Student: The starting design is a nanobody with this sequence: EVQLLESGGGEVQPGGSLRLSCAASGFSLSEYDMHWYRQAPGKQREWVSTILQGGSIIYAESVKGRFTISRDNAKNTLYLQMSSLRAEDTAVYYCARVGPRRLLEPVWGQGTLVTVKP

Its target is the cytochrome b5 heme-binding domain of human neudesin: VRLFTEEELARYGGEEEDQPIYLAVKGVVFDVTSGKEFYGRGAPYNALTGKDSTRGVAKMSLDPADLTHDTTGLTAKELEALDEVF

Backbone model:
């Protein structure tokens, strides 16, 4: 199991074409490199990459305030929806 | 079975308008983020616009102010209203269902061709 610091993970936000693209949900890192059309630079979900985006995924939100791991105030339905990732 | 079917493409003069439709079956559009993409000849497929499940809308900079994404939940259909069309908008346009809860499970339509002729 490879552990990423917040700083290490930030390197994989799709800015460099020869690097993989990662995002984390509930602390688990996912490789979304094959989905560059959706997660790469200039794509709609790029803002979720290079970080733990638990909140944004749970809420299906790209609002800047939701681009974080913080689950404060999430409804039971939103928390439950995170299971779909796994 | 989940399917997406685009229609409404055709030939148009510069400055003209077209409305594309994407009929969805097998799921409710209102429960997912929905997107338009396009692929010009010899180029990679590029993002055009997204309507998020919650209704928020985002556009690629190249189409902002000229294209409008919308959906009609009663007809389970996604739309792209295109206006002020330019030669560089010539492409096959695809609708797509993909979202971060199912990270890498896109559903694509077959595409509809838009040609902007001089």
């Amino acid at each position: 199991v490879r552990l990423f610091t917040e700083e290490e993970l930030a390197r994989y936000g799709g800015e460099e074409e020869d690097q993989p693209i990662y995002l984390a949900v509930k602390g688990v890192v996912f490789d979304v490199t094959s989905g560059k059309e959706f997660y790469g630079r200039g794509a709609p979900y790029n803002a979720l990459t290079g970080k733990d985006s638990t909140r944004g995924v749970a809420k299906m939100s790209l609002d800047p305030a939701d681009l974080t791991h913080d689950t404060t105030g999430l409804t039971a339905k939103e928390l439950e929806a995170l299971d779909e990732v796994f | 079975e989940v399917q997406l079917l685009e229609s409404g493409g055709g030939e148009v003069q510069p400055g003209g308008s077209l409305r594309l439709s994407c009929a969805a079956s097998g799921f409710s559009l209102s429960e997912y983020d929905m997107h338009w993409y396009r692929q010009a000849p010899g180029k990679q497929r590029e993002w055009v616009s997204t309507i998020l499940q919650g209704g928020s809308i985002i556009y690629a900079e190249s189409v902002k102010g000229r294209f409008t994404i919308s959906r009609d939940n009663a007809k389970n259909t996604l739309y792209l209203q295109m206006s002020s069309l330019r030669a560089e908008d010539t492409a096959v346009y695809y609708c797509a269902r993909v979202g971060p809860r199912r990270l890498l499970e896109p559903v694509w339509g077959q595409g509809t061709l838009v040609t902007v002729k001089p």

How does it sit, numbering each chain sequentially?

Tutor: All structures and outcomes here are computed predictions, untested by experiment. The binder's CDR3 lies across a hydrophobic surface that includes target Phe30, Leu48, Val57 and Val85. CDR1 hydrogen bonds to target Tyr45, CDR2 meets target Met60 and Leu62, and the framework covers target Glu37, Phe38 and Pro44.

Student: What happens with the binder mutations His35Tyr and Leu103Met?

Tutor: His35 touches target Pro44 and hydrogen bonds to Tyr45, while Leu103 nestles among target Leu23, Phe30, Val32 and Val85. The mutant ranks far lower. It has no reliable predicted placement, so contacts cannot explain the drop.

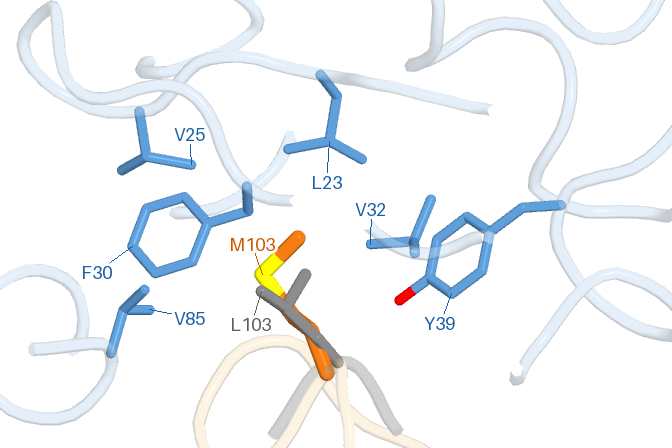
Leu103Met, with the old side chain gray, the new one orange, and target residues including Phe30, Val32 and Val85 blue. Only one of the repeated predictions is pictured each time, with dashes for its possible hydrogen bonds; the text follows the consensus of the predictions, so the two can differ.

Student: And His35Tyr with Asp33Asn and Arg102Tyr?

Tutor: Asp33 also hydrogen bonds to target Tyr45; Arg102 has no lasting contact. This mutant greatly underperforms in silico, again without a dependable placement. The shared His35Tyr is a suspect, though never tested alone.

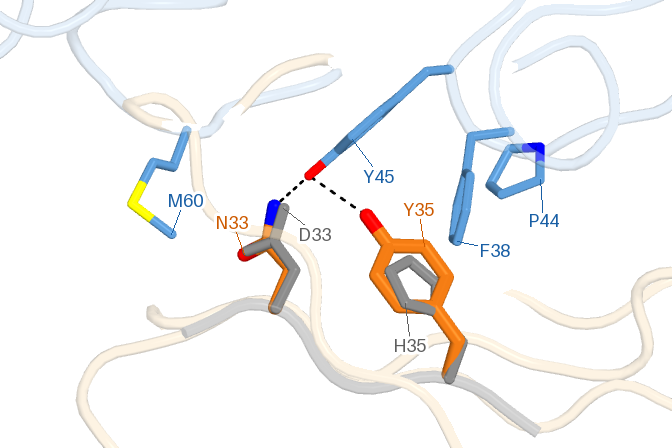
His35Tyr and Asp33Asn near target Phe38, Pro44 and Tyr45.

Student: What about Gln53Thr, Gly99His and Pro100Met?

Tutor: Gln53 touches target Met60, Gly99 grazes target Tyr39 and Tyr45, and Pro100 rests on target Tyr45, Leu48 and Val57. The mutant ranks far higher and becomes the best design so far. Thr53 and His99 both meet target Met60, while Met100 spans target Tyr45, Leu48, Met60 and Leu62. Flexible methionine probably fills this hydrophobic patch better, but the three mutations share the credit.

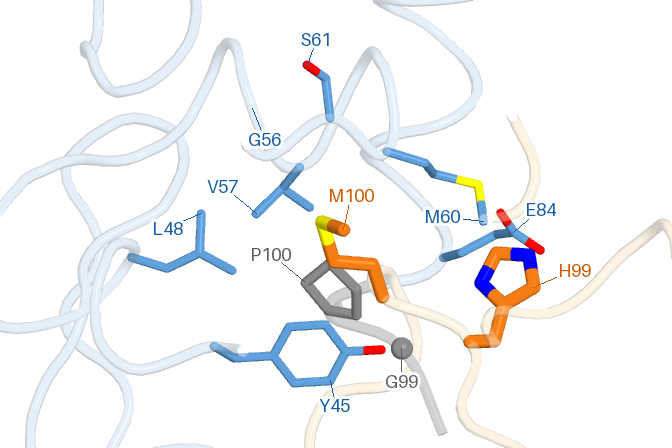
Pro100Met and Gly99His near target Tyr45, Leu48 and Met60.

Student: Building on that, Val98Ile and Met100Ile?

Tutor: Val98 lies against target Phe38 and Tyr45, beside Met100's patch. The pair ranks far lower. Both isoleucines keep most partners, but Ile100 trades target Leu48 for Val57. Branching close to the backbone may fit poorly there.

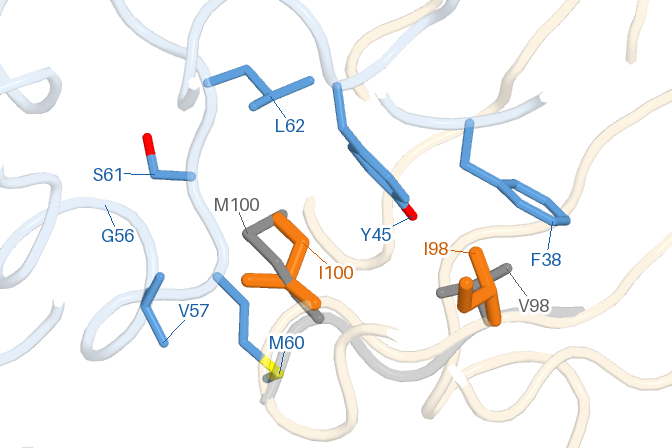
Met100Ile and Val98Ile near target Phe38, Tyr45 and Met60.

Student: How do His35Trp and His99Lys fare?

Tutor: His35 touches target Phe38, Pro44 and Tyr45, and His99 touches target Met60. The mutant underperforms in silico. Lys99 gains a salt bridge to target Glu84, but Trp35 lacks the hydrogen bond to target Tyr45. That loss, or tryptophan's bulk, may outweigh the gain.

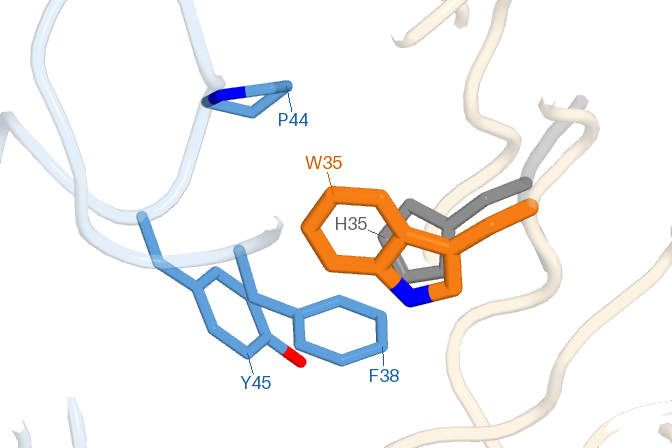
His35Trp beside target Phe38, Pro44 and Tyr45.

Student: What of Met100Leu with Pro106Val?

Tutor: Met100 covers the patch around target Leu48, and Pro106 leans on target Phe38. The ranking hardly moves, so neither is kept. Val106 retains that contact, and Leu100 reaches target Tyr45, Leu48, Val57 and Met60, apparently a fair substitute for methionine.

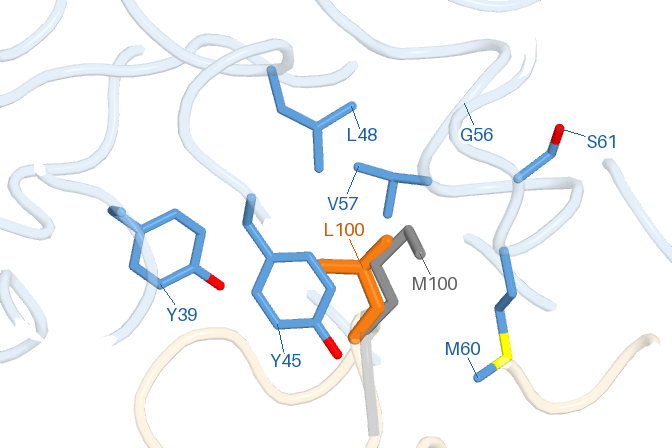
Met100Leu among target Tyr45, Leu48, Val57 and Met60.

Student: And Met100Leu with Ile58Leu?

Tutor: Met100 starts in the same patch, and Ile58 touches target Pro44. This also ranks about level. Leu100 again reaches target Leu48, while Leu58 leaves target Pro44 and only brushes Leu62, suggesting its old contact is dispensable.

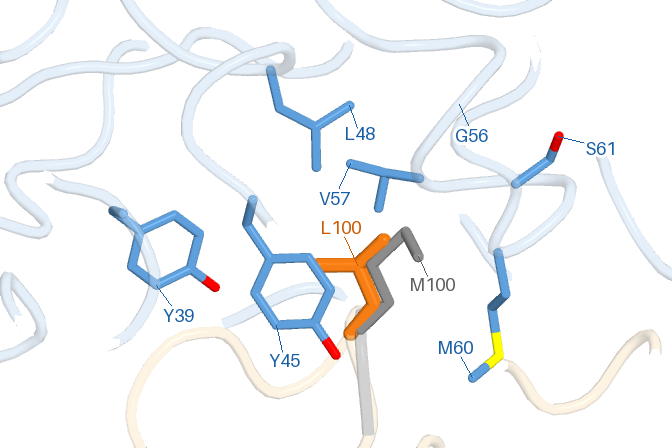
Met100Leu with target Tyr45, Leu48 and Met60.

Student: What do His35Phe, Met100Val and Arg101Ile do?

Tutor: His35 and Met100 both contact target Tyr45. Arg101 hydrogen bonds to the backbone of target Ala58 and forms a salt bridge with Glu84. The mutant ranks far lower. Ile101 can do neither, Phe35 loses the hydrogen bond to target Tyr45, and Val100 misses target Leu48 and Leu62. Any of these could contribute.

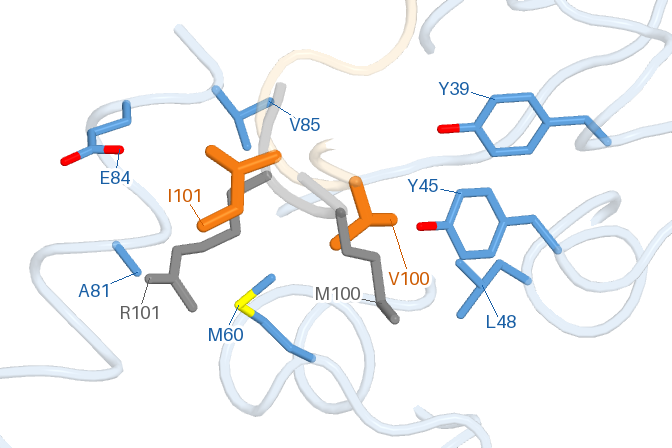
Arg101Ile and Met100Val near target Tyr45, Met60 and Glu84.

Student: How about Thr53Ala and Leu103Gln?

Tutor: Thr53 touches target Met60, and Leu103 sits against target Phe30, Val32 and Val85. This one ranks lower. Ala53 scarcely reaches its partner, and Gln103 only grazes target Phe86. A polar amide probably suits that oily surface poorly.

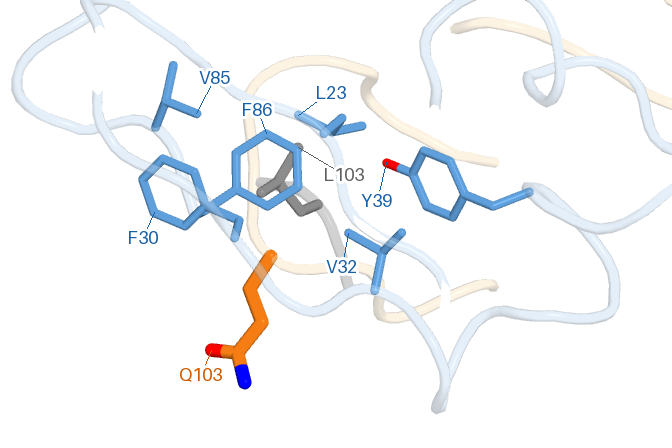
Leu103Gln near target Phe30, Val32, Val85 and Phe86.

Student: And Val98Met with Arg101Val?

Tutor: Val98 contacts target Phe38 and Tyr45, while Arg101 bonds to target Ala58 and Glu84. The combination underperforms in silico. Met98 keeps both aromatic partners, but Val101 shifts toward target Leu23 and Phe86. Its new contacts may not repay the loss of arginine's polar ones.

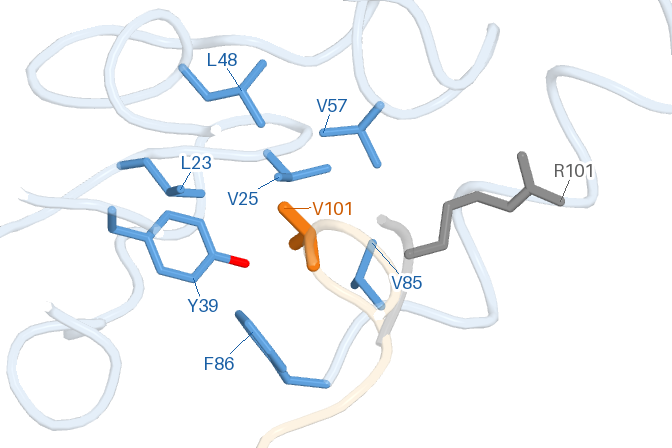
Arg101Val near target Leu23, Val57, Val85 and Phe86.

Student: What about Glu31Leu, Arg101Ala and Arg102Thr?

Tutor: Glu31 skims target Met60, and both arginines pair with target Glu84. The mutant ranks far lower. Leu31 and Thr102 make no persistent contact, and Ala101 hardly reaches the target. Losing arginine's length and charge is the likely cost.

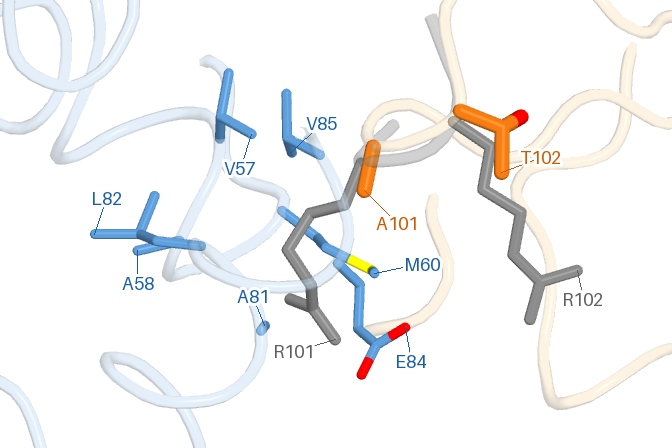
Arg101Ala and Arg102Thr near target Val57, Ala58 and Glu84.

Student: How do Leu29Val and Val98Thr compare?

Tutor: Leu29 has no regular partner, and Val98 rests on target Phe38 and Tyr45. The mutant slightly outperforms in silico, becoming the best design so far. Val29 stays off the target. Thr98 keeps valine's shape and packing and adds a hydrogen bond to target Tyr45, while binder His35 loses its own. That exchange may explain why the gain is small.

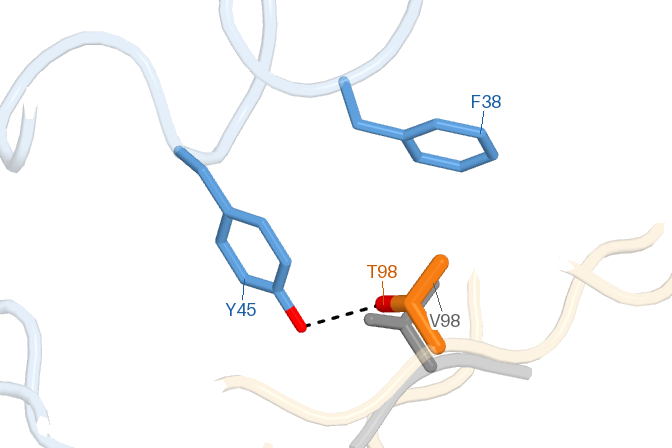
Val98Thr beside target Phe38 and Tyr45.

Student: From there, Ser56Arg alone?

Tutor: Ser56 makes no consistent contact. The ranking is essentially unchanged, so serine stays. Arg56 forms a salt bridge with target Asp63, perhaps too exposed to water to add much.

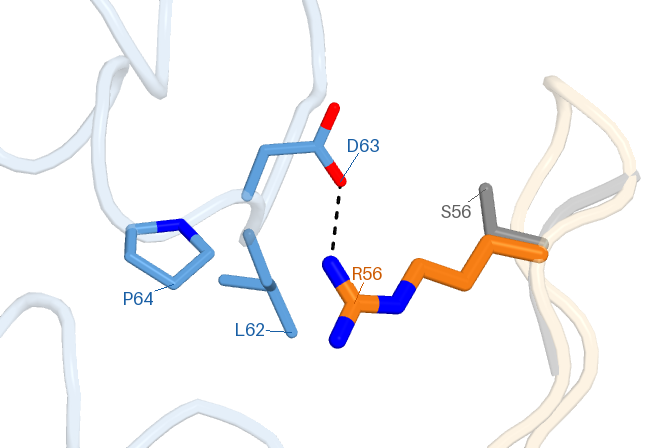
Ser56Arg near target Leu62 and Asp63.

Student: What of Leu52Glu, His99Tyr and Leu103Ile?

Tutor: Leu52 touches target Leu62, His99 target Met60, and Leu103 target Phe30, Val85 and Phe86. The result is roughly a tie. Glu52 hydrogen bonds to the backbone of target Leu62, and Tyr99 to target Glu84, but Ile103 keeps only target Phe30. Gains and losses may cancel.

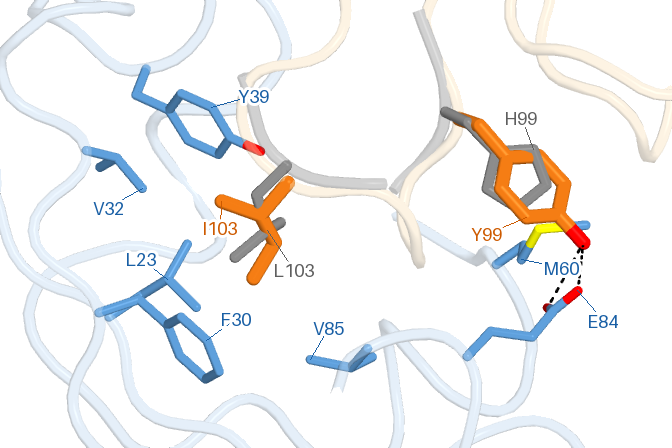
Leu103Ile and His99Tyr near target Phe30, Met60 and Glu84.

Student: And Ile58Leu by itself?

Tutor: Ile58 rests on target Pro44. The mutant ranks about the same. Leu58 merely brushes target Pro44 and Leu62, so close packing here seems unimportant.

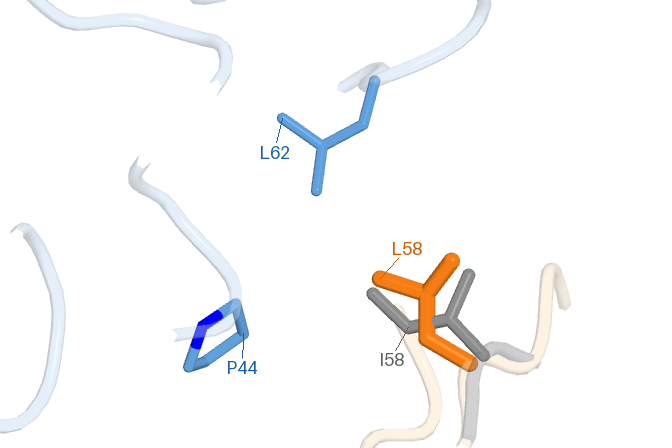
Ile58Leu near target Pro44 and Leu62.

Student: What happens with Asp33Tyr and His35Phe?

Tutor: Asp33 hydrogen bonds to target Tyr45, and His35 now touches target Phe38 and Pro44. The pair underperforms in silico by a wide margin. Both new rings meet target Tyr45, but Tyr33 hydrogen bonds to the backbone of target Met60 instead. Binder Leu52 and Ile58 lose their contacts, suggesting that the added bulk displaces CDR2.

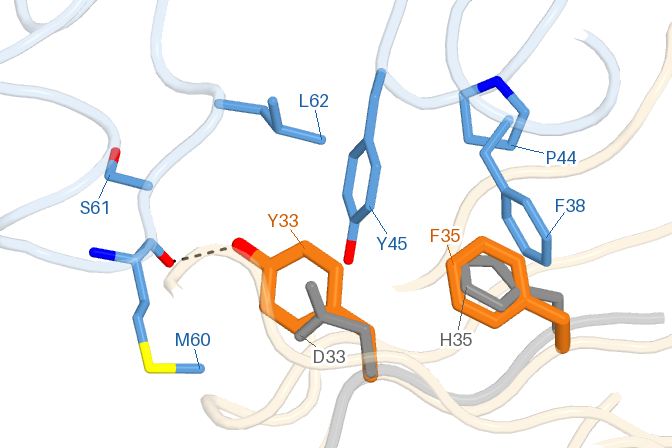
Asp33Tyr and His35Phe near target Phe38, Tyr45 and Met60.

Student: How about Pro106Ala?

Tutor: Pro106 lies on target Phe38. The mutant ranks slightly higher and is now the best design so far. Ala106 keeps that contact, and binder Arg101 regains a salt bridge to target Glu84. A small, less rigid residue may let the loop settle, though the contacts leave the cause uncertain.

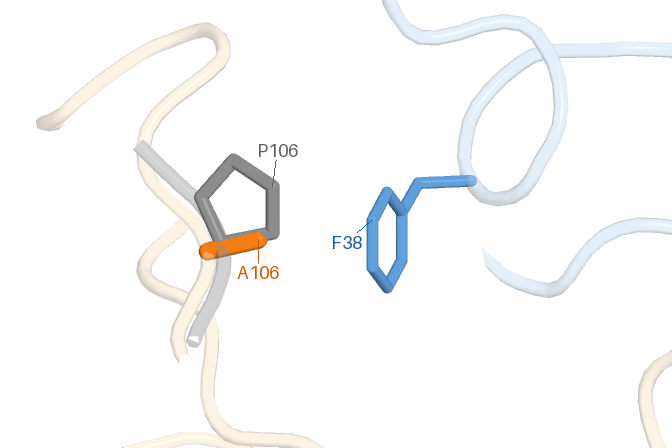
Pro106Ala beside target Phe38.

Student: On that design, Leu52Lys and Thr53Leu?

Tutor: Leu52 touches target Leu62, and Thr53 target Met60. The ranking holds steady. Both contacts survive, and Lys52 adds a hydrogen bond to the backbone of target Met60. These positions appear tolerant.

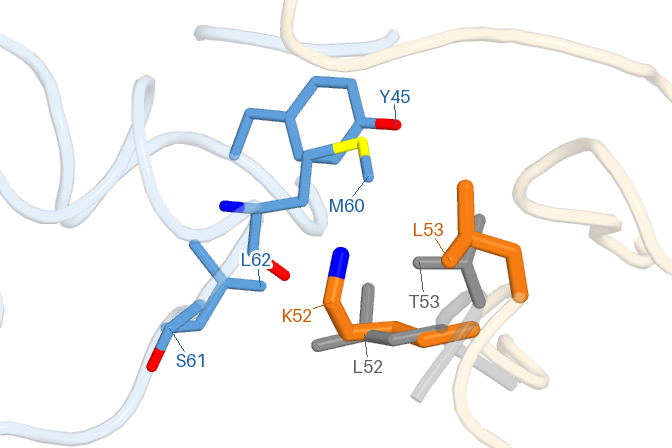
Leu52Lys and Thr53Leu near target Met60 and Leu62.

Student: And Ile57Thr, His99Ser and Glu105Asp?

Tutor: Of these, only His99 has a stable partner, target Met60. The mutant ranks about level. Thr57 and Asp105 stay off the target, and Ser99 just grazes target Tyr39 and Tyr45, so histidine's packing seems optional.

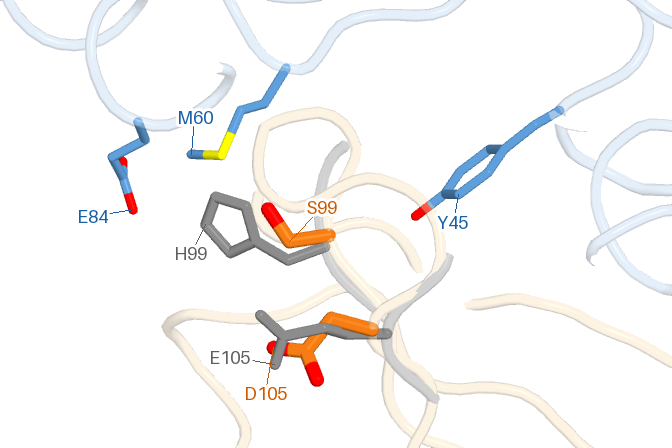
His99Ser and Glu105Asp with target Tyr45, Met60 and Glu84.

Student: Which design is best overall?

Tutor: The one carrying Leu29Val, Gln53Thr, Val98Thr, Gly99His, Pro100Met and Pro106Ala. It ranks far higher than the start, with a confidently predicted interface. Its sequence is: EVQLLESGGGEVQPGGSLRLSCAASGFSVSEYDMHWYRQAPGKQREWVSTILTGGSIIYAESVKGRFTISRDNAKNTLYLQMSSLRAEDTAVYYCARTHMRRLLEAVWGQGTLVTVKP

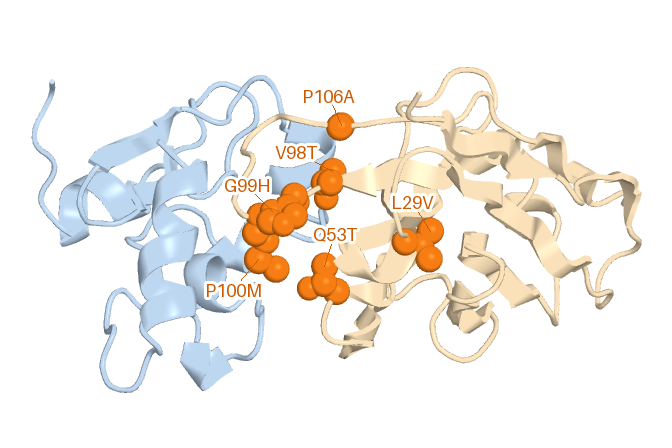
The final complex, with the target pale blue, the binder pale orange and the mutated side chains as orange spheres.

Student: So what does this target want from a binder?

Tutor: Most mutations come in groups, so individual roles are inferred. The predictions favor methionine or leucine at binder position 100, reaching target Leu48, and arginine at 101, engaging target Glu84 and the backbone of Ala58. They favor a hydrophobic residue such as leucine at 103, against target Phe30. Around target Phe38, Pro44 and Tyr45, they prefer the binder's compact Asp33 and His35, with slight preferences for Thr98 and Ala106. Framework Tyr37, Arg45 and Trp108 cover target Glu37, but are never varied.

Lower-ranking designs suggest avoiding larger aromatics at binder positions 33 and 35, bigger residues at 98, valine or isoleucine at 100, short nonpolar residues at 101, and glutamine at 103. Extra polar contacts from CDR2 bring no clear predicted benefit.